# Variants of a minibinder against a DUF4440 domain-containing protein

The target was a DUF4440 domain-containing protein from Flavobacteriaceae.

Target sequence: MKKTTILLLMAILSVSCKNKNGIHQEQKGDVVKITEEEALNLLHTWTNAYLAGDVNSLNEVLDNSWAYSGSADGKVSDKTTTIEEFSNADYTFHNISYDDLSTHIYGDIAIVRGKESMVIVGSSGEDTTKLRLRFTDVYQKIDGKIRAISTHSSPIID

Starting binder sequence: MVREIIRELFANFSEIAAEYNLDDDDELYAAVRAVVEARYGRGPEADRDTREAFNSFKYLFRPLR

Structure prediction before any mutation:
């Protein structure tokens, strides 16, 4: 294969978009801003971690300061406790879907709200449970990485 | 029926938590069954509703989000 073809493929990289001056630039010196697309990508990564039982992915999604305040007993669960619960869960997620999503951007902070519908399969493999949660997630972009820093939810009982 | 059971469990949570160790799944199940049977009696529908309400109520104490 010719080197010219490789340069055009790299120009798809730099040029996907290619321009005579195809330079990818982030705005320098400005406040780093999280985008709506980045926030929704974190939500989907989180969802996939739960569907796959992927503890390592969950560790990357959650900031070390993340906490969850949606437990029915009113207790706050920190990242360490949540990872332990996730690692030791005797149930699995069959399906997770969202509706009524909204995203609001405040500089390096995104607030994502929605309705989450879950199908959970119990340890016996025979029991399934459908749950719906109204949730609010707070995400932050720190050093180019986006992580969840806070979550609250409540059950939708309809 | 399950929605009403869940509401009743929340409405009586302090009393139930005083009588049952809700961190123990067998005791939590017994608490849910007591509520179902007191309100709806015994039978196959009550047994199904007990299981469904137990699972729903148990998961609401987990960091699912």
């Amino acid at each position: 294969m010719k080197k010219t073809t490789i340069l055009l493929l790299m120009a798809i990289l730099s040029v996907s978009c290619k321009n005579k001056n195809g330079i990818h630039q982030e705005q320098k010196g400005d406040v780093v801003k999280i985008t709506e697309e980045e926030a929704l990508n974190l939500l989907h990564t989180w969802t996939n971690a739960y569907l796959a039982g992927d503890v390592n992915s969950l560790n990357e999604v959650l900031d070390n300061s993340w906490a969850y305040s949606g437990s029915a007993d009113g207790k706050v669960s920190d990242k360490t406790t949540t990872i332990e619960e996730f690692s030791n869960a005797d149930y699995t997620f069959h399906n997770i879907s969202y509706d009524d999503l909204s995203t609001h951007i405040y500089g390096d902070i995104a607030i994502v709200r929605g309705k989450e519908s879950m199908v959970i399969v119990g340890s016996s493999g025979e029991d399934t449970t459908k749950l719906r949660l109204r949730f609010t997630d707070v995400y932050q972009k720190i050093d180019g990485k986006i992580r969840a820093i806070s979550t609250h939810s409540s059950p939708i009982i309809d | 029926m399950v929605r009403e059971i869940i509401r009743e469990l929340f409405a009586n949570f302090s009393e139930i938590a005083a009588e049952y160790n809700l961190d123990d799944d067998d005791e939590l199940y017994a608490a849910v069954r007591a509520v179902v049977e007191a309100r709806y009696g015994r039978g196959p529908e009550a047994d199904r509703d007990t299981r469904e309400a137990f699972n729903s109520f148990k998961y609401l104490f987990r960091p699912l989000r």

All structures and effects were computational predictions, and none was confirmed by experiment.

## 1. Arg3Glu and Leu64Lys

The predicted effect of the binder mutations Arg3Glu and Leu64Lys was unfavorable for binding. Arg3, in helix 1, had contacted target Ile157 and Asp158, while Leu64, in the C-terminal loop, had rested against target Tyr91, Phe93 and Met118. The variant could not be placed reliably and was dropped. A charge plausibly suited that hydrophobic patch poorly.

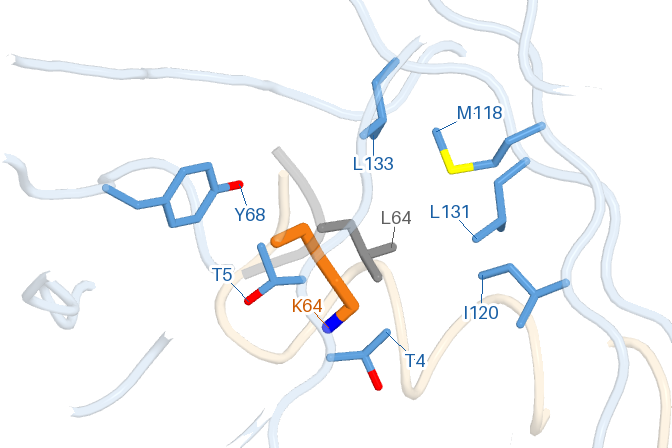
Leu64Lys with target Tyr68, Met118, Ile120 and Leu133, showing the old side chain in gray, the new in orange and target residues in blue. The close-ups each come from a single predicted structure, whose polar contacts are dashed; the description keeps to bonds found in a majority of the models.

## 2. Arg3Leu and Ser56Ala

With Arg3Leu and Ser56Ala, modelled binding probably persisted unchanged, and the parent sequence was retained. Leu3 lost arginine's hydrogen bond to the target Asp158 backbone, suggesting that the bond was dispensable. In helix 3, Ala56, like serine, only grazed target Thr129 and Leu131.

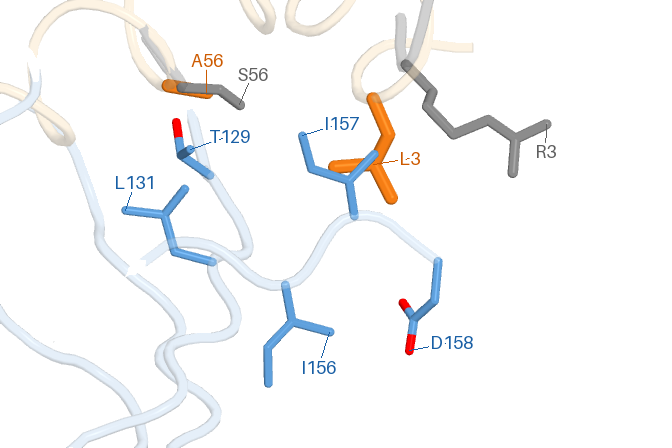
Arg3Leu and Ser56Ala with target Thr129, Leu131, Ile157 and Asp158.

## 3. Leu60Gln and Leu64Lys

The computed interface for Leu60Gln with Leu64Lys was likely worse than that of the parent sequence. Leu60, in helix 3, had lain against target Pro155 and shared a backbone hydrogen bond with target Ala72. Replacing both leucines with polar residues left no dependable binding mode, and the pair was discarded.

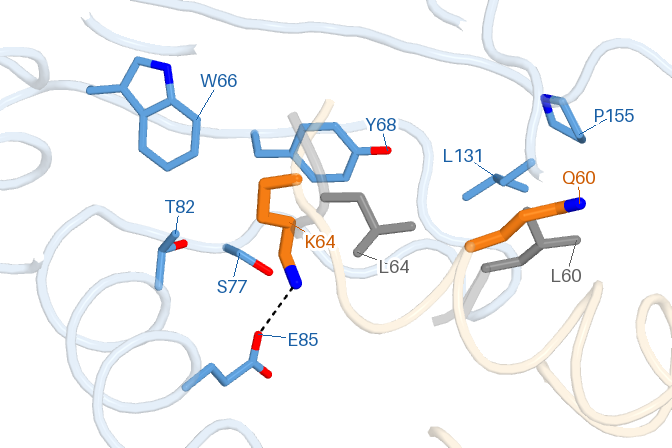
Leu60Gln and Leu64Lys with target Tyr68, Glu85, Leu131 and Pro155.

## 4. Phe10Asn and Leu60Lys

Phe10Asn and Leu60Lys undermined the predicted interaction and were not kept. Phe10, in helix 1, had covered target Ala72 and Ile157. The variant's position was uncertain, but both mutations put polar groups where nonpolar side chains had met the target, a possible cause.

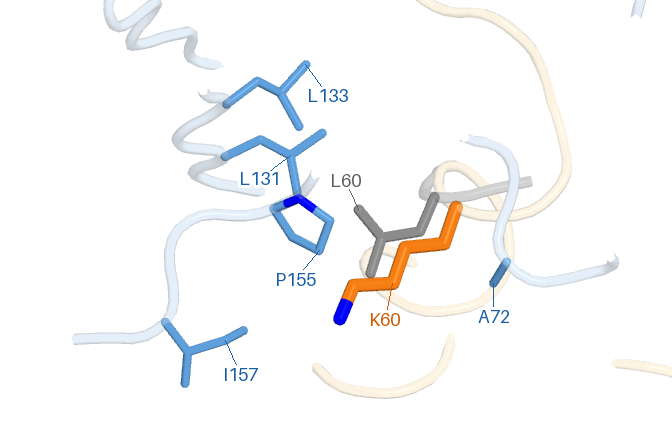
Leu60Lys with target Ala72, Leu131, Pro155 and Ile157.

## 5. Ile6Phe and Arg62Tyr

Together, Ile6Phe and Arg62Tyr appeared binding-neutral in the model, so the parent sequence stood. Phe6, in helix 1, made fuller contact with target Ile157. In the loop, Tyr62 exchanged a salt bridge to target Glu85 for packing against target Glu85 and Tyr91. Gains and losses may have cancelled.

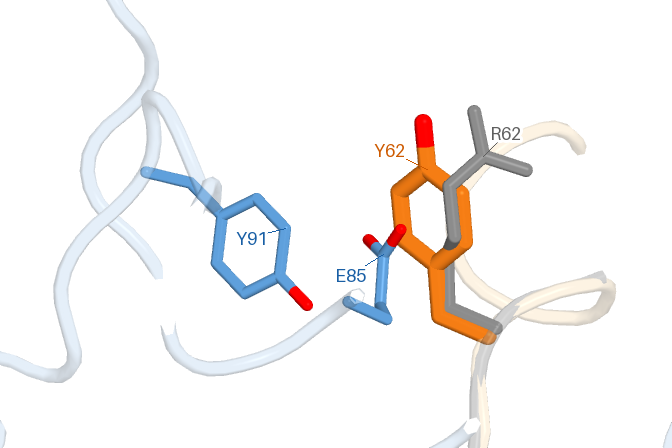
Arg62Tyr with target Glu85 and Tyr91.

## 6. Arg3Pro and Phe13Tyr

Arg3Pro and Phe13Tyr strengthened predicted binding, and both entered the parent sequence. Pro3 still touched target Asp158, without the hydrogen bond, while binder Arg7 gained packing against target Ile157 and a hydrogen bond to its backbone. Tyr13 reached target Asp73, whereas phenylalanine had made no consistent contact. Either mutation may have seated helix 1 better.

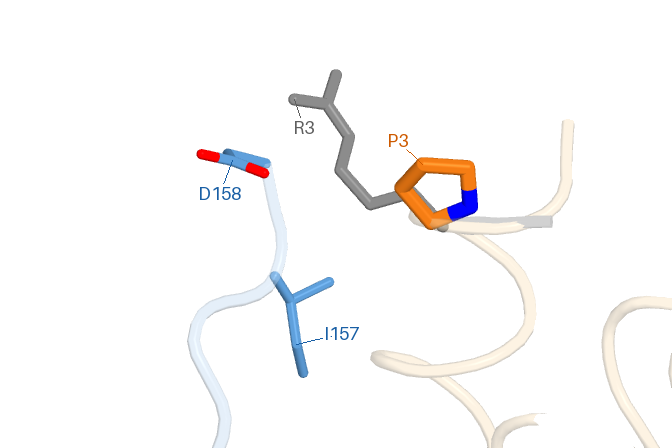
Arg3Pro with target Ile157 and Asp158.

## 7. Tyr59Leu and Pro63Val

The computed effect of Tyr59Leu with Pro63Val was neutral for binding, and neither was adopted. Leu59, in helix 3, preserved contacts with target Tyr91, Ile120, Thr129 and Leu131, so an aromatic ring seemed unnecessary. Val63 stayed against target Tyr68 and Thr82 but lost proline's other contacts, including a backbone hydrogen bond to target Tyr50.

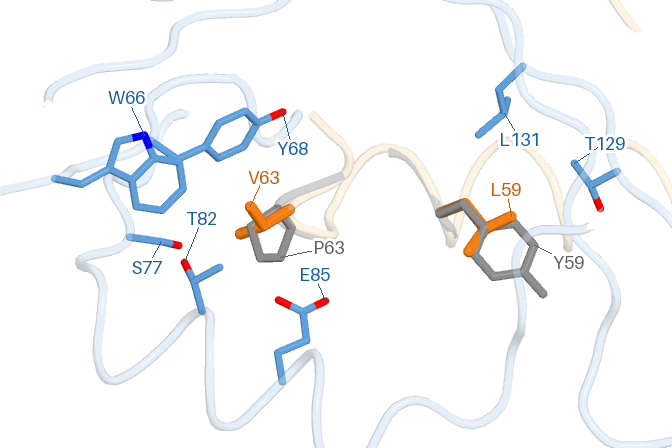
Tyr59Leu and Pro63Val with target Tyr68, Thr82, Thr129 and Leu131.

## 8. Pro63Phe and Arg65Ile

With Pro63Phe and Arg65Ile, modelled binding probably deteriorated, and the variant was set aside. The binder's terminal Arg65 had formed salt bridges with target Glu116 and Asp137 amid target Trp46, Tyr68, Phe135 and Thr151. Of those target residues, Ile65 reached only Trp46, while Phe63 retained only target Tyr68. Lost charge pairing and added bulk could each have contributed.

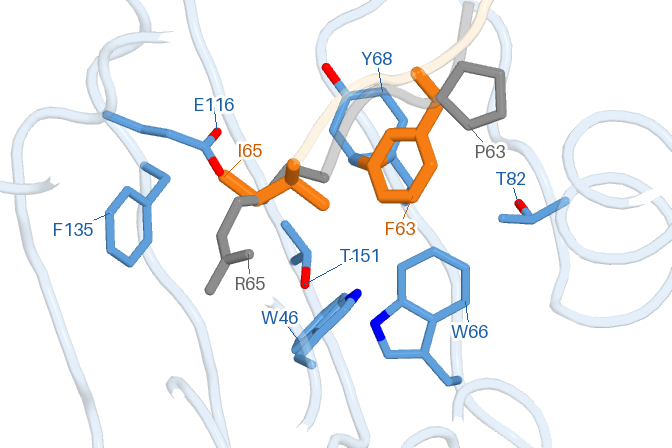
Pro63Phe and Arg65Ile with target Trp46, Tyr68, Glu116 and Phe135.

## 9. Tyr59Phe and Leu64Phe

The predicted interface for Tyr59Phe with Leu64Phe was about equal to that of the parent sequence, which was retained. Phe59 held most of tyrosine's contacts without the hydroxyl. Phe64 kept target Phe93 and Met118 and exchanged target Leu133 for Tyr91, Ile120 and Leu131. This patch apparently accepted a larger hydrophobic residue.

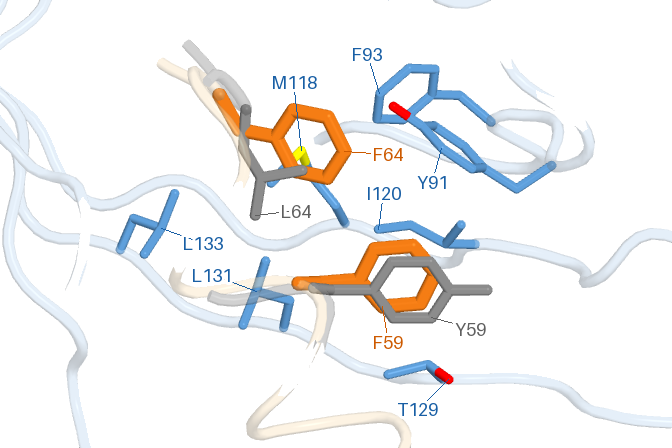
Tyr59Phe and Leu64Phe with target Tyr91, Phe93, Met118 and Ile120.

## 10. Phe61Asp and Arg62Asn

Phe61Asp and Arg62Asn left the modelled interaction essentially undisturbed and were not carried forward. Asp61, at the end of helix 3, contacted target Ser71 and Ala72 but no longer Asp73. Asn62 replaced the salt bridge to target Glu85 with a hydrogen bond to target Tyr91. Both positions seemed to tolerate small polar residues.

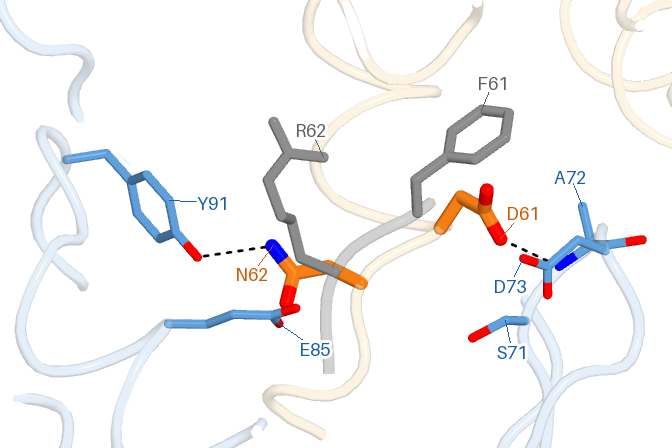
Phe61Asp and Arg62Asn with target Ser71, Ala72, Glu85 and Tyr91.

## 11. Arg7Tyr and Leu60Lys

Together, Arg7Tyr and Leu60Lys appeared to disfavor predicted binding strongly and were rejected. Arg7 had engaged target Ile157, and Leu60 had nestled against target Leu131 and Pro155. As in step 4, a variant carrying Lys60 could not be positioned reliably. This suggested that charge was unsuitable there, although losing Arg7 may also have mattered.

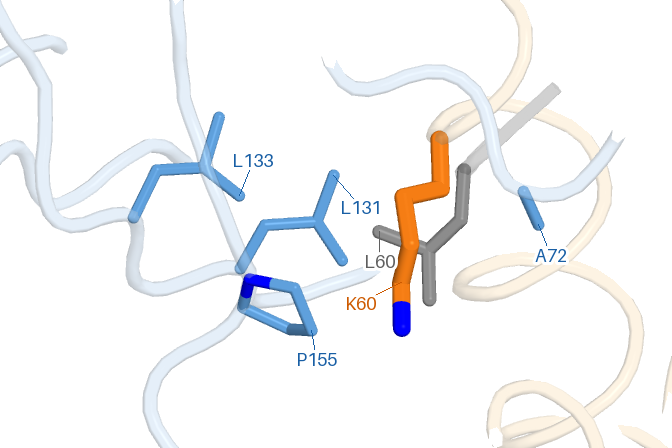
Leu60Lys with target Ala72, Leu131, Leu133 and Pro155.

## 12. Phe10Leu and Phe61Gln

Phe10Leu and Phe61Gln greatly strengthened predicted binding, giving a new parent sequence. Leu10 kept target Ala72 but relinquished target Pro155 and Ile157. Gln61 only brushed target Ser71, Ala72 and Asp73, which phenylalanine had engaged. Binder Tyr13 gained contact with target Ala72, and binder Asp23 no longer lay near the like-charged target Asp73. Reduced crowding or repulsion was possible, but the contacts did not explain so large a gain.

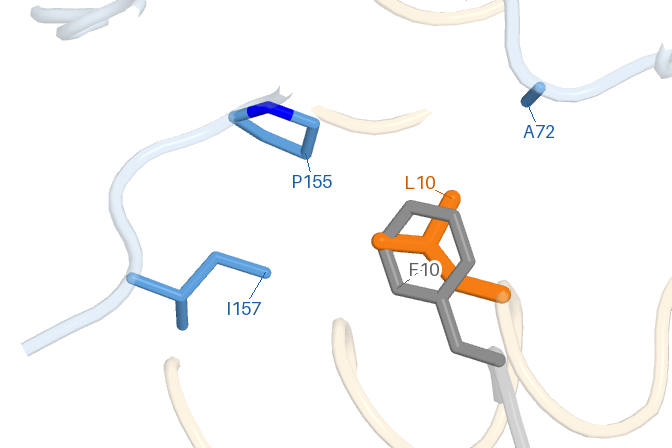
Phe10Leu with target Ala72, Pro155 and Ile157.

## 13. Asn55Ser and Gln61Lys

The expected effect of Asn55Ser with Gln61Lys was unfavorable for binding, and the parent sequence stood. Ser55, in helix 3, still met target Thr129, and Lys61, like glutamine, remained peripheral. A salt bridge between binder Arg51 and target Asp127 disappeared, which may have contributed more than these small local changes.

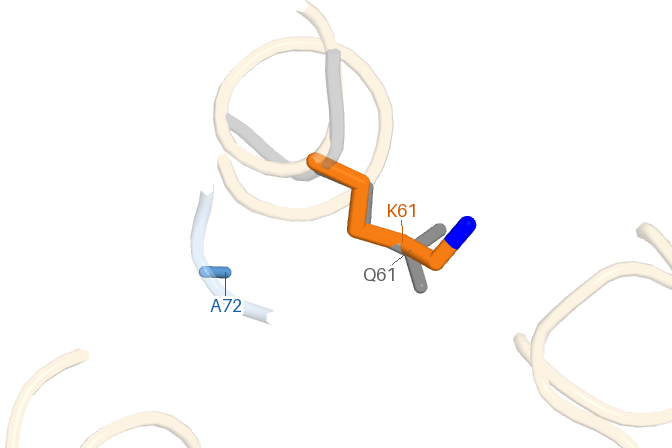
Gln61Lys with target Ala72.

## 14. Phe57Leu and Arg62Lys

With Phe57Leu and Arg62Lys, modelled binding probably improved, and both were carried forward. Position 57, in helix 3, only skimmed target Ala72 before and after. Arg62 had made just glancing contacts in this parent sequence, whereas Lys62 lay against target Tyr91 and formed a salt bridge with target Glu85. That pairing offered a plausible explanation, though neither mutation was tested alone.

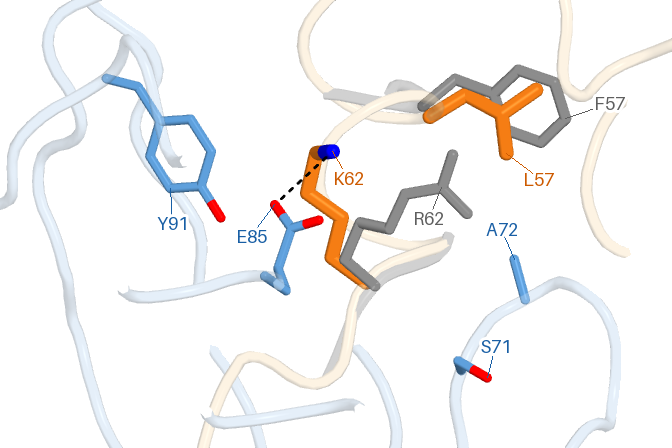
Phe57Leu and Arg62Lys with target Ala72, Glu85 and Tyr91.

## 15. Tyr59Lys and Leu60Met

The computed interface for Tyr59Lys with Leu60Met was likely far worse than that of the parent sequence, and the pair was dropped. Tyr59 had rested on target Tyr91, Ile120 and Thr129, and Leu60 on target Leu131 and Pro155. No trustworthy arrangement emerged. Lysine may have been mismatched to this largely nonpolar surface, or methionine may have fitted less well than leucine.

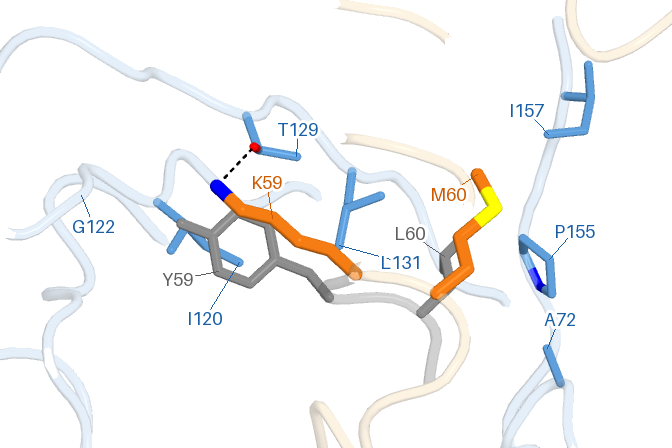
Tyr59Lys and Leu60Met with target Ile120, Thr129, Leu131 and Pro155.

## 16. Tyr13Val and Pro63Ser

Tyr13Val and Pro63Ser severely undermined the predicted interaction and were not kept. The shorter Val13 lost contact with target Ala72 and Asp73. Ser63 formed hydrogen bonds with target Ser77 and Glu85, but binder Lys62 lost its salt bridge, and binder Leu64 and Arg65 no longer lay against target Leu133 and Tyr68, respectively. Both a missing helix contact and a more flexible loop were possible causes.

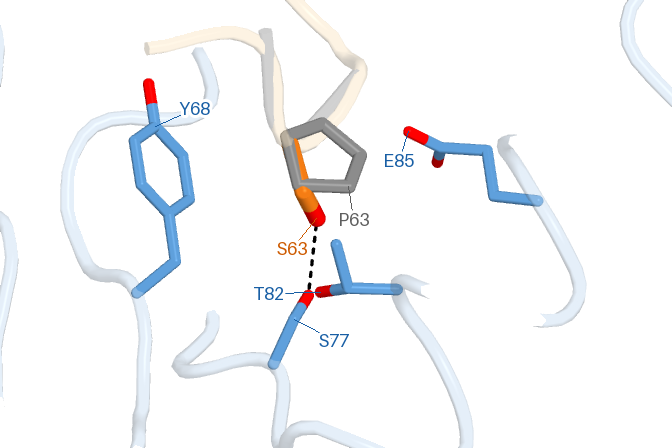
Pro63Ser with target Tyr68, Ser77, Thr82 and Glu85.

## Final design and target preferences

The best design came from step 14 and was predicted to bind far better than the start. It carried Arg3Pro, Phe10Leu, Phe13Tyr, Phe57Leu, Phe61Gln and Arg62Lys.

Final binder sequence: MVPEIIRELLANYSEIAAEYNLDDDDELYAAVRAVVEARYGRGPEADRDTREAFNSLKYLQKPLR

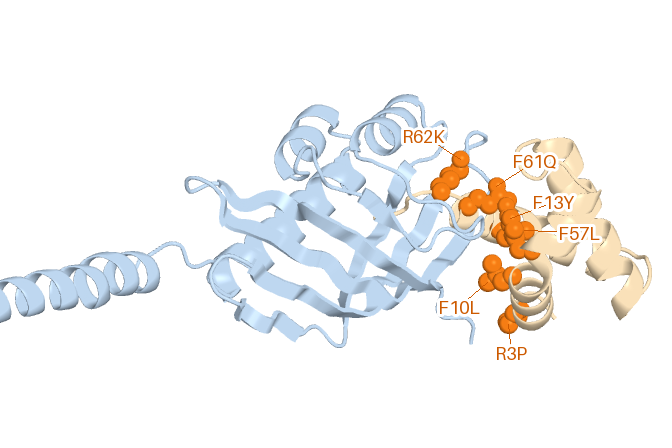
The final complex, with the target in pale blue, the binder in pale orange and side chains that differ from the start as orange spheres.

Because mutations came in pairs, preferences at single positions remained inferences. The predictions favored hydrophobic binder residues at 59, 60 and 64, facing target Tyr91, Met118, Ile120, Leu131, Leu133 and Pro155. Tyrosine, phenylalanine or leucine served at 59, leucine at 60, and leucine or phenylalanine at 64. In the loop, they favored Lys62 beside target Glu85, proline or valine at 63, and Arg65 paired with target Glu116 and Asp137.

In helix 1, the favored binder placed Arg7 and Leu10 against target Ile157 and Tyr13 against target Ala72 and Asp73. It needed neither arginine at 3 nor aromatic rings at 10, 57 or 61. The predictions argued against lysine at 59, 60 or 64, replacing Leu60 or Arg65, shortening Tyr13, and putting serine or phenylalanine at 63.